User: The target is flavin reductase from Actinomycetes.

Target sequence: MIVASPRPGSFVHALAEAAASTLSEAGHEVRFHDLYVERFNPVLDPAEAATTRTADESAFTVGADPLTTRHRRELYTADTLVVAHPNWWGKPPAIMAGWIDRVIVAGVAYRLDSAEGEPTCLLRLQRLIVLNTGDTAPERESKVFGDPLSAIWERCIGAYLGDATVERLLASPLSGSSPEQRETWLARARRIAAPG

Starting nanobody, numbered sequentially along its chain: QVQLVESGGGLVQPGGSLRLSCAASGRTSGILVMNWVRQPPGKGLEWVSGIYRFSGMTVYADSVEGRFTIIRDNDKKMVYLQMTSLKTEDTAVYYCAKDIIDFEDSSIVLGSEGQGTQVTVSS

In silico complex, binder last:
């Protein structure tokens, strides 16, 4: 579980809590990470910028501080990844983007034998769950902006996750939402998190 | 249904300490956040603190940060508010409440019938 929202008690955290508690009740061991609280370093070291890398022990530690190494190892063994963050300018917050850059890396998450080859997934991941908040109604987000977070998570990143299923919730517009609408989004987060 | 019962209020001098308790009963599995709110004499409700049931992350109002500590015990279905360095401005009826989530619309609405617990800070 990876959460990126700078405001304690945000609706991003509520969605994450609903998903995490549901997974825990279903018997999963949940690793809960708030990137802002952990002060995750989003800045890529030059040594980490390899397009191709041997899938060995050095991939977990290259250019990394201990926290980044821990995130790489936890991702490598996870069956389910949950990410929760706001829609900022059609993208994740900078700290989440840095998490993607530094954790979903060659030799840990995927292997490329050549720059033009298809990636081989190295993860055991079965599910990616994406929990987003936003201020734009979903119809307007799609029609006016092309829903770039869907493209990032479901297409760009999803292509590197092998046979993992990708499920996404967009809780939007959050501003001015009713308590009933917020309960509906929380119920969807629980339903998505449930193993079935 | 969840039933919440507050206790531990009293009269203290400024600079004193108190520990409030919130006992939860009934179906608690659906609760995301446990909160403390307060109502000063002649004023509306003011959110004080919250704790997430699963993650244990804590949130405090600026007016109490550094002085109050919210604590949970999920096994005993208890939430506590450890109050220290109490001021006369902390005089209020204190309520525990579930699922107050911070949004841009910061209106606070309690469930219908808490008795609350009175805290009075006076010389």
């Amino acid at each position: 579980m990876i959460v990126a929202s700078p405001r304690p008690g945000s609706f991003v955290h509520a969605l994450a809590e609903a998903a995490a508690s549901t997974l825990s009740e279903a018997g999963h061991e949940v690793r809960f990470h708030d990137l802002y609280v952990e002060r995750f370093n989003p800045v890529l070291d030059p040594a980490e910028a390899a397009t191709t890398r041997t899938a060995d022990e050095s991939a977990f530690t290259v250019g990394a501080d201990p926290l980044t190494t821990r995130h790489r190892r936890e991702l490598y063994t996870a069956d389910t990844l949950v990410v929760a963050h706001p829609n900022w300018w059609g993208k994740p917050p900078a700290i989440m983007a840095g998490w993607i850059d530094r954790v979903i890396v060659a030799g840990v998450a995927y292997r490329l034998d050549s720059a033009e080859g298809e990636p081989t997934c190295l993860l055991r991941l079965q599910r990616l769950i994406v929990l987003n908040t936003g201020d734009t109604a979903p119809e307007r987000e799609s029609k006016v902006f092309g829903d770039p977070l869907s493209a990032i998570w479901e297409r760009c990143i999803g292509a590197y996750l092998g046979d993992a299923t990708v499920e996404r919730l967009l809780a939007s517009p959050l501003s001015g939402s009713s308590p009933e609408q917020r309960e509906t989004w929380l119920a969807r987060a629980r339903r998505i998190a449930a193993p079935g | 249904q969840v039933q919440l019962v507050e206790s531990g209020g009293g009269l203290v001098q400024p600079g004193g300490s108190l520990r409030l308790s919130c006992a939860a009963s009934g179906r608690t599995s659906g609760i995301l956040v446990m909160n403390w709110v307060r109502q000063p004499p002649g004023k509306g409700l003011e959110w004080v603190s919250g704790i997430y049931r699963f993650s244990g992350m804590t949130v405090y109002a600026d007016s109490v940060e550094g002085r109050f500590t919210i604590i949970r015990d999920n096994d005993k279905k208890m939430v506590y508010l450890q109050m220290t360095s109490l001021k006369t401005e902390d005089t209020a009826v204190y309520y525990c409440a579930k699922d107050i989530i911070d949004f841009e619309d910061s209106s606070i609405v309690l469930g219908s019938e808490g008795q609350g617990t009175q805290v009075t800070v006076s010389s």

All structures and outcomes here are computed predictions, with no experimental confirmation.

In the binder, Leu32 rests against the target's Glu17, Ala18 and Leu186, Ser55 hydrogen-bonds to target Glu17 and touches target Phe32, and Asp102 forms a salt bridge with target Arg7. What does Leu32Phe + Ser55Met + Asp102Pro do to binding?

Advisor: It weakens predicted binding. The variant has no reliable pose, so its contacts are unknown and no single swap can be blamed.

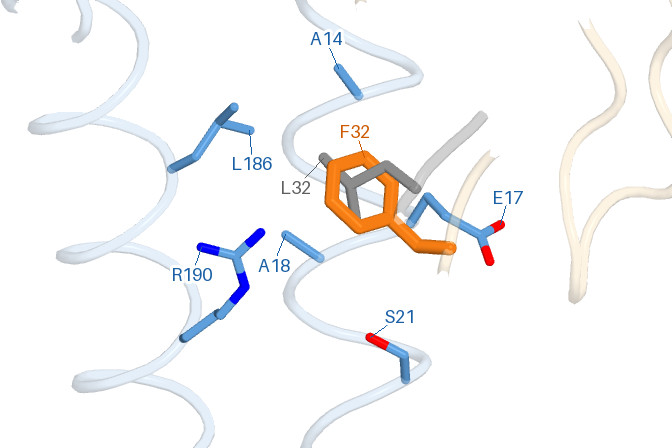
Leu32Phe near target Glu17, Ala18 and Leu186, with the old side chain gray, the new one orange and target residues blue. These views use one predicted model apiece and draw its polar contacts as dashes; a bond that most other predictions lack is treated as absent in the text.

User: Binder Phe54 lies against the target's Glu17, Ala20, Ser21, Ser24, Val30 and Phe32 and, like Ser55, makes a backbone hydrogen bond to Glu17. Is Phe54His + Ser55Asp tolerated without loss of affinity?

Advisor: No, predicted affinity falls sharply, and no clear pose emerges. Histidine may be too polar for this patch, and aspartate may be repelled by target Glu17.

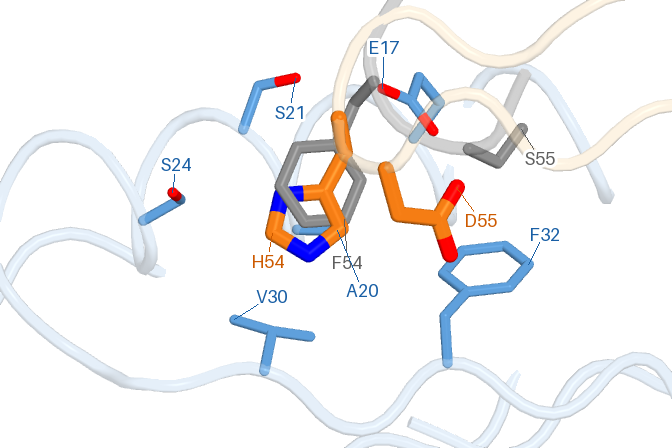
Phe54His + Ser55Asp beside target Glu17, Ala20, Val30 and Phe32.

User: Classify Ser55Lys alone, replacing the serine bonded to target Glu17: enhancing, neutral or detrimental?

Advisor: Strongly detrimental in the prediction, again without a dependable pose. A charge complementary to the glutamate is evidently not enough, which suggests the site needs serine's small size and hydroxyl.

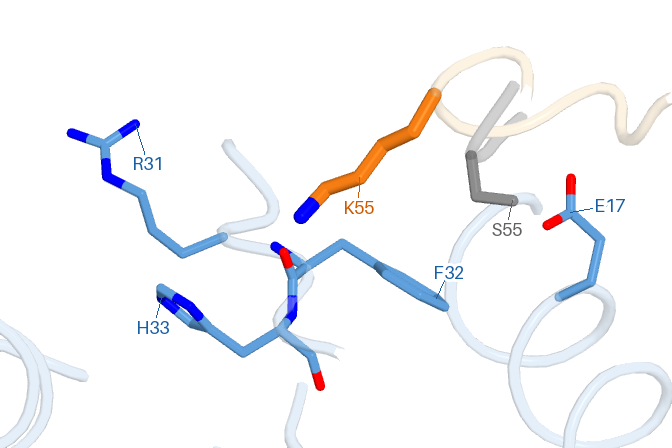
Ser55Lys overlaid on the earlier pose, near target Glu17 and Phe32.

User: Binder Phe103 has no stable contact with the target. Briefly: Phe103Tyr and binding?

Advisor: No notable predicted effect, so the starting design stays. The tyrosine reaches target Arg182, apparently to little benefit.

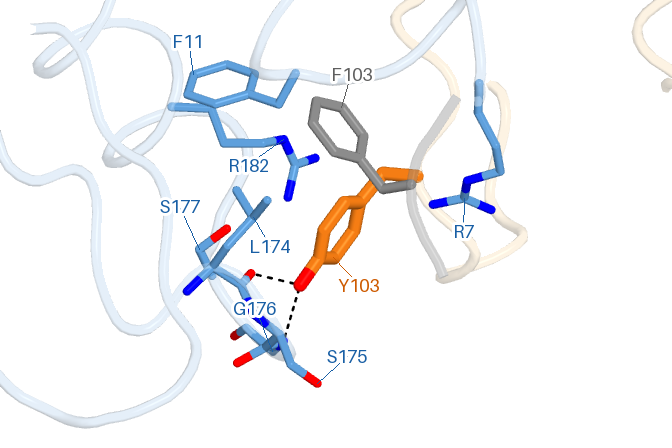
Phe103Tyr with target Arg7, Phe11 and Arg182.

User: What does Phe103Met, at that same unengaged position, do to binding?

Advisor: It strengthens predicted binding and becomes the best design so far. The methionine finds no lasting partner either, though binder Leu32 now also touches target Ala14. The contacts do not clearly explain the gain.

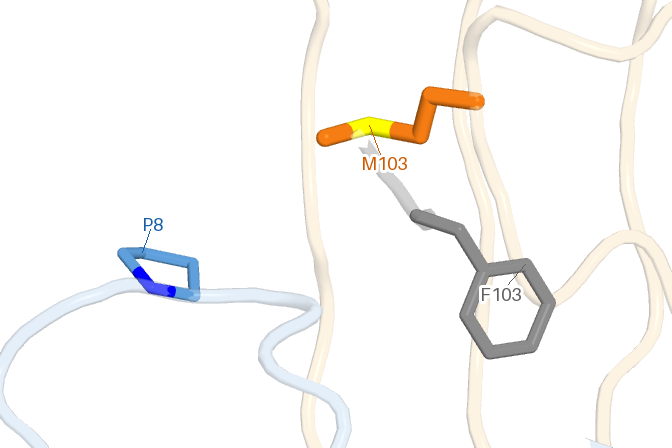
Phe103Met near target Pro8, with the two binders overlaid.

User: Binder Met57 now touches the target's His13, Phe32 and Asp34, while binder Val109 and Gly111 have no regular target partners. Is Met57Gln + Val109Ile + Gly111Trp tolerated?

Advisor: Yes, predicted affinity is about unchanged, and the swaps are not kept. Gln57 hydrogen-bonds to target Asp34 but leaves His13 and Phe32. Binder Leu32, Ile101 and Asp102 also lose contacts with target Ala14, Leu186 and Arg182, respectively. The new bond may offset these losses.

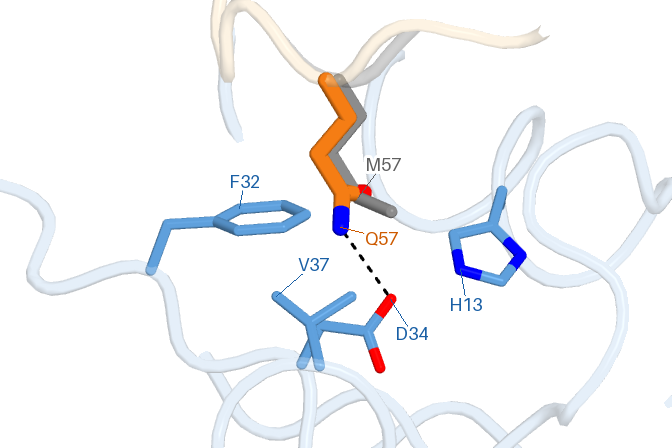
Met57Gln beside target His13, Phe32 and Asp34.

User: Binder Phe54 covers the target patch around Ala20, Val30 and Phe32, and Met57 still reaches target His13, Phe32 and Asp34. How would you classify Phe54Val + Met57Ser?

Advisor: Highly detrimental to modelled affinity. Val54 retains only target Ala20 and Ser21, and Ser57 has no consistent contact. Binder Arg53 gains a hydrogen bond to target Ser21 and a salt bridge to Glu25, but these seem a poor substitute for the lost packing.

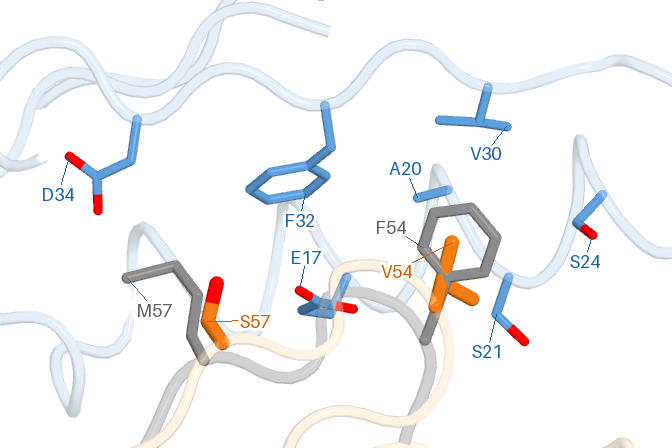
Phe54Val + Met57Ser with target Ala20, Ser21, Phe32 and Asp34.

User: Binder Tyr52 sits against target His13 and Glu17, and binder Arg53 only grazes Glu17. Briefly: Tyr52Trp + Arg53Trp and binding?

Advisor: The pair improves predicted binding and joins Met103 in the best design so far. Trp52 keeps the tyrosine's contacts, adds target Gly9 and Ala14, and hydrogen-bonds to the backbone of target Pro8. Trp53 remains marginal. The broad indole at 52, with its NH donor, plausibly helps by spanning the target's loop and helix, though neither swap is tested alone.

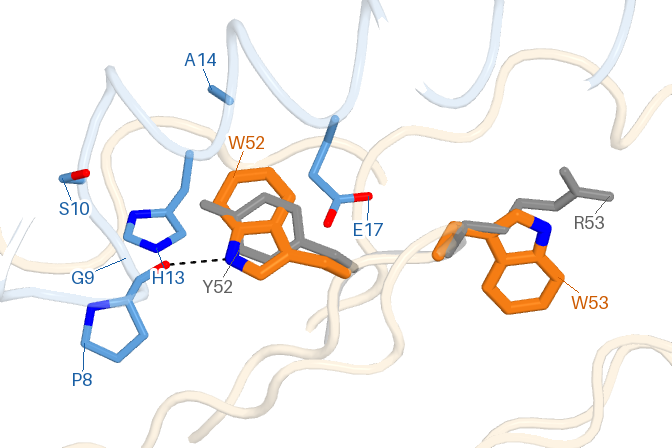
Tyr52Trp + Arg53Trp with target Pro8, Gly9, His13, Ala14 and Glu17.

User: Binder Leu32 meets Glu17, Ala18 and Leu186 on the target's helices. What does Leu32Val do to binding?

Advisor: It weakens computed binding. Val32 touches only target Ala14, and other contacts shift: binder Met57 trades target Pro8 and His13 for Phe32, while binder Gly30 and Glu104 pick up target Arg190 and Arg7. Valine is probably too short to fill leucine's place.

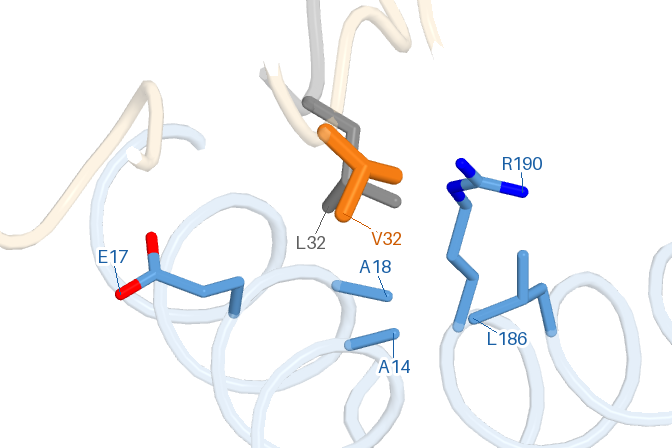
Leu32Val among target Ala14, Glu17, Ala18 and Leu186.

User: Binder Gly30 just brushes target Glu25 and Arg190, while Phe54 and Ser55 hold target Glu17 and the patch around Phe32. Does affinity hold with Gly30Ala + Phe54Ile + Ser55Tyr?

Advisor: No, a large loss is predicted. Ala30 stays peripheral, and Ile54 misses target Ser24, Val30 and Phe32. Tyr55 reaches target His13 and hydrogen-bonds to Asp34, but keeps only the backbone bond to Glu17. The added contacts apparently cannot replace the phenyl ring at 54 and the serine hydroxyl at 55.

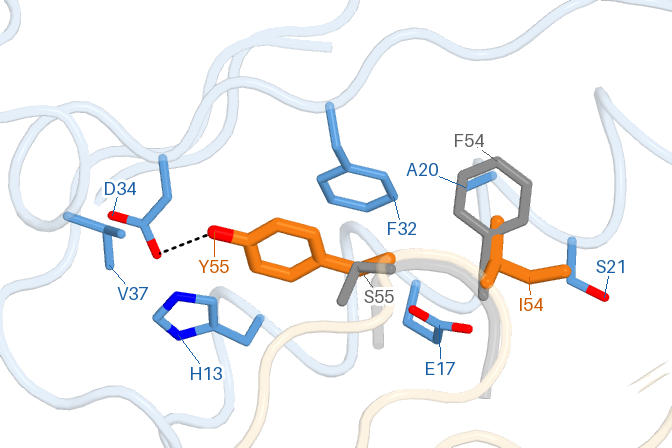
Phe54Ile + Ser55Tyr with target His13, Glu17, Phe32 and Asp34.

User: Binder Ile101 contacts target Phe11 and Leu186, and Met103 now touches target Gly9. Is Ile101Pro + Met103Glu enhancing, neutral or detrimental?

Advisor: Severely detrimental, as modelled. Glu103 forms a salt bridge with target Arg7, touches Ser10 and bonds to the Phe11 backbone. However, Pro101 disengages, and binder Met57 and Val59 lose target Pro8 and Gly9. Proline may distort the binder's loop, although the glutamate could share the blame.

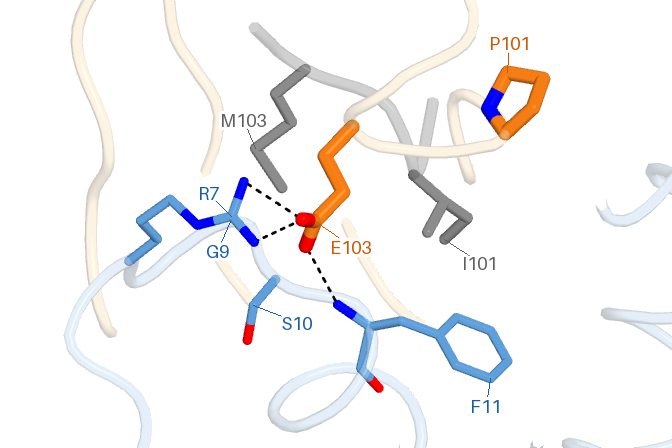
Ile101Pro + Met103Glu near target Arg7, Ser10 and Phe11, with the two binders overlaid.

User: Take binder Ile101 alone, still against target Phe11 and Leu186. Briefly: Ile101Thr and binding?

Advisor: Essentially no predicted effect, and isoleucine stays. Thr101 touches target Ala14 instead, so the original contacts seem dispensable when another branched side chain can settle nearby.

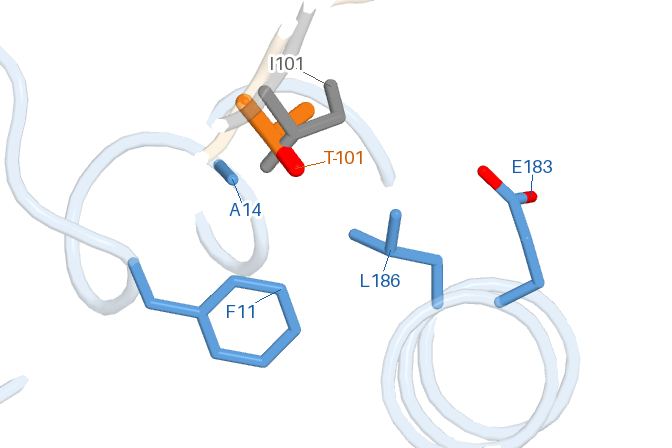
Ile101Thr with target Phe11, Ala14 and Leu186.

User: Binder Gly30 skims target Glu25 and Arg190, Trp53 skims target Glu17, and Met57 lies against target Pro8, His13 and Asp34. What does Gly30Ser + Trp53Gly + Met57Glu do to binding?

Advisor: It strengthens predicted binding, and all three swaps enter the best design so far. Ser30 has no stable contact, Gly53 hardly meets target Glu17, and Glu57 sits against target Asp34, where like charges should repel. These contacts do not explain the gain, but the result suggests that tryptophan is unnecessary at 53.

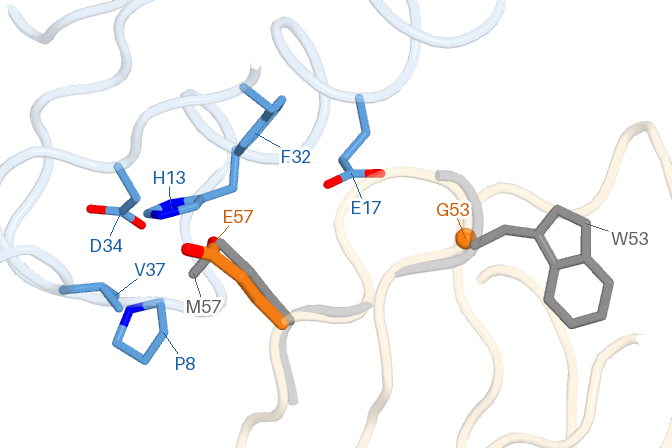
Trp53Gly + Met57Glu with target Pro8, His13, Glu17 and Asp34.

User: Binder Ser55 still bonds to target Glu17, Ile101 touches target Phe11 and Ala14, and Asp102 now lacks a steady partner. Is Ser55Asn + Ile101Met + Asp102Tyr tolerated?

Advisor: No, expected affinity drops steeply, and the binder cannot be placed with confidence. Losing the serine is a plausible cause, given the earlier swaps there, but its share cannot be separated.

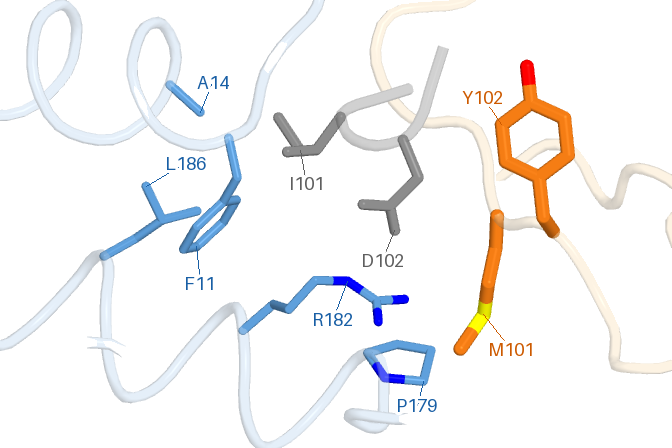
Ile101Met + Asp102Tyr overlaid on the earlier pose, near target Phe11, Ala14 and Arg182.

User: Binder Leu32 meets target Glu17, Ala18 and Leu186, Trp52 stretches from target Pro8 to Glu17, and Glu57 adjoins target Asp34. How would you classify Leu32Ser + Trp52Tyr + Glu57Met?

Advisor: Very detrimental to predicted affinity, with no trustworthy pose. Tyr52 and Met57 both occur in earlier designs with defined interfaces, which casts suspicion on the small, polar Ser32. Losing the indole at 52 may add to the cost.

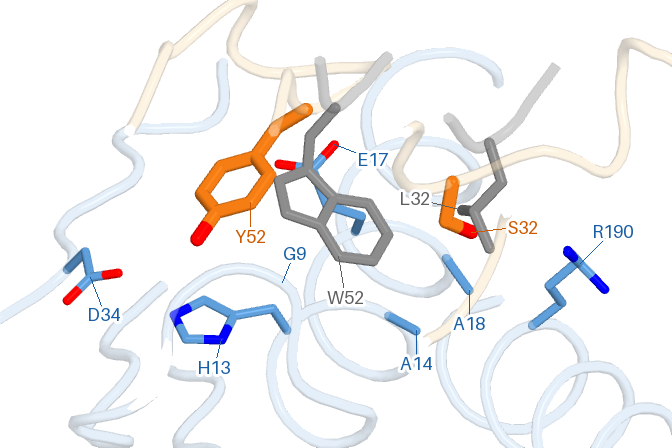
Leu32Ser + Trp52Tyr with target Gly9, His13, Glu17 and Ala18.

User: Binder Ser55 holds target Glu17, Ile101 meets target Phe11 and Ala14, and Glu104 forms a salt bridge with target Arg7. Briefly: Ser55Arg + Ile101Val + Glu104Asp and binding?

Advisor: The combination greatly impairs predicted binding. Val101 keeps its partners and adds target Leu186, Asp104 preserves the salt bridge, and binder Met103 gains a backbone bond to target Gly9. Arg55, however, touches target Phe32 without bonding to Glu17, and binder Glu57 loses its packing against target Asp34. The broken bonds to Glu17 are the likeliest cause.

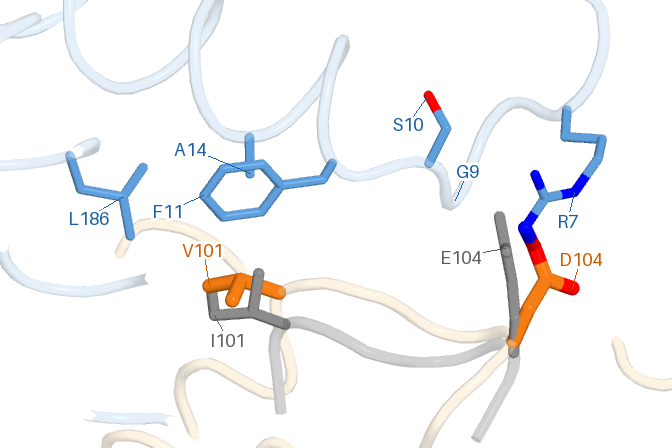
Ile101Val + Glu104Asp with target Arg7, Phe11, Ala14 and Leu186.

User: Which design is best overall?

Advisor: The one carrying Gly30Ser + Tyr52Trp + Arg53Gly + Met57Glu + Phe103Met. It is predicted to bind far better than the start, with a confidently modelled interface.

Final sequence: QVQLVESGGGLVQPGGSLRLSCAASGRTSSILVMNWVRQPPGKGLEWVSGIWGFSGETVYADSVEGRFTIIRDNDKKMVYLQMTSLKTEDTAVYYCAKDIIDMEDSSIVLGSEGQGTQVTVSS

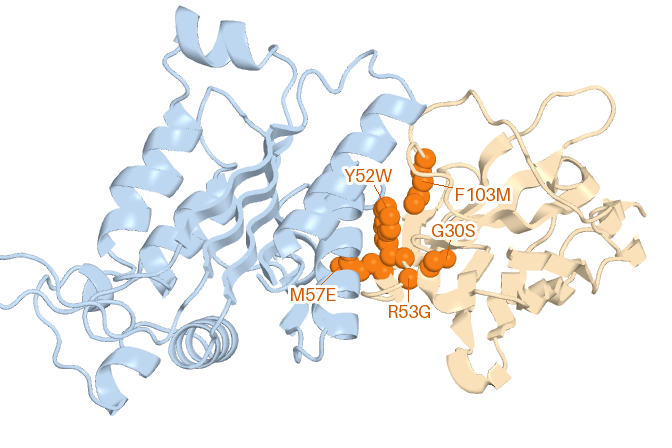
The whole final complex, with the target pale blue, the binder pale orange and side chains that differ from the start as orange spheres.

User: What does this target want from a binder?

Advisor: The predictions favor a close fit around the target helix bearing Glu17. At binder position 55 they favor serine, small and hydrogen-bonded to that glutamate. At 54 they favor a phenyl ring reaching target Val30 and Phe32, at 32 a leucine reaching target Ala18 and Leu186, and at 52 a tryptophan linking the helix to the target's Pro8 loop. Single swaps support the preferences at 32 and 55, while those at 52 and 54 rest on combined swaps.

The edges seem more forgiving. Binder position 101 accepts isoleucine or threonine, 53 can be glycine, and 103 does better with methionine than with the aromatics tried. Binder Val59 rests on target Pro8 and Gly9, and binder Glu104 pairs with target Arg7. Binder Glu57 is accommodated, but nothing shows that its charge helps.

The predictions argue against enlarging or charging Ser55, shortening Leu32, giving up the ring of Phe54 and, less certainly, putting proline at 101. New polar contacts elsewhere do not rescue the variants that lose these central interactions.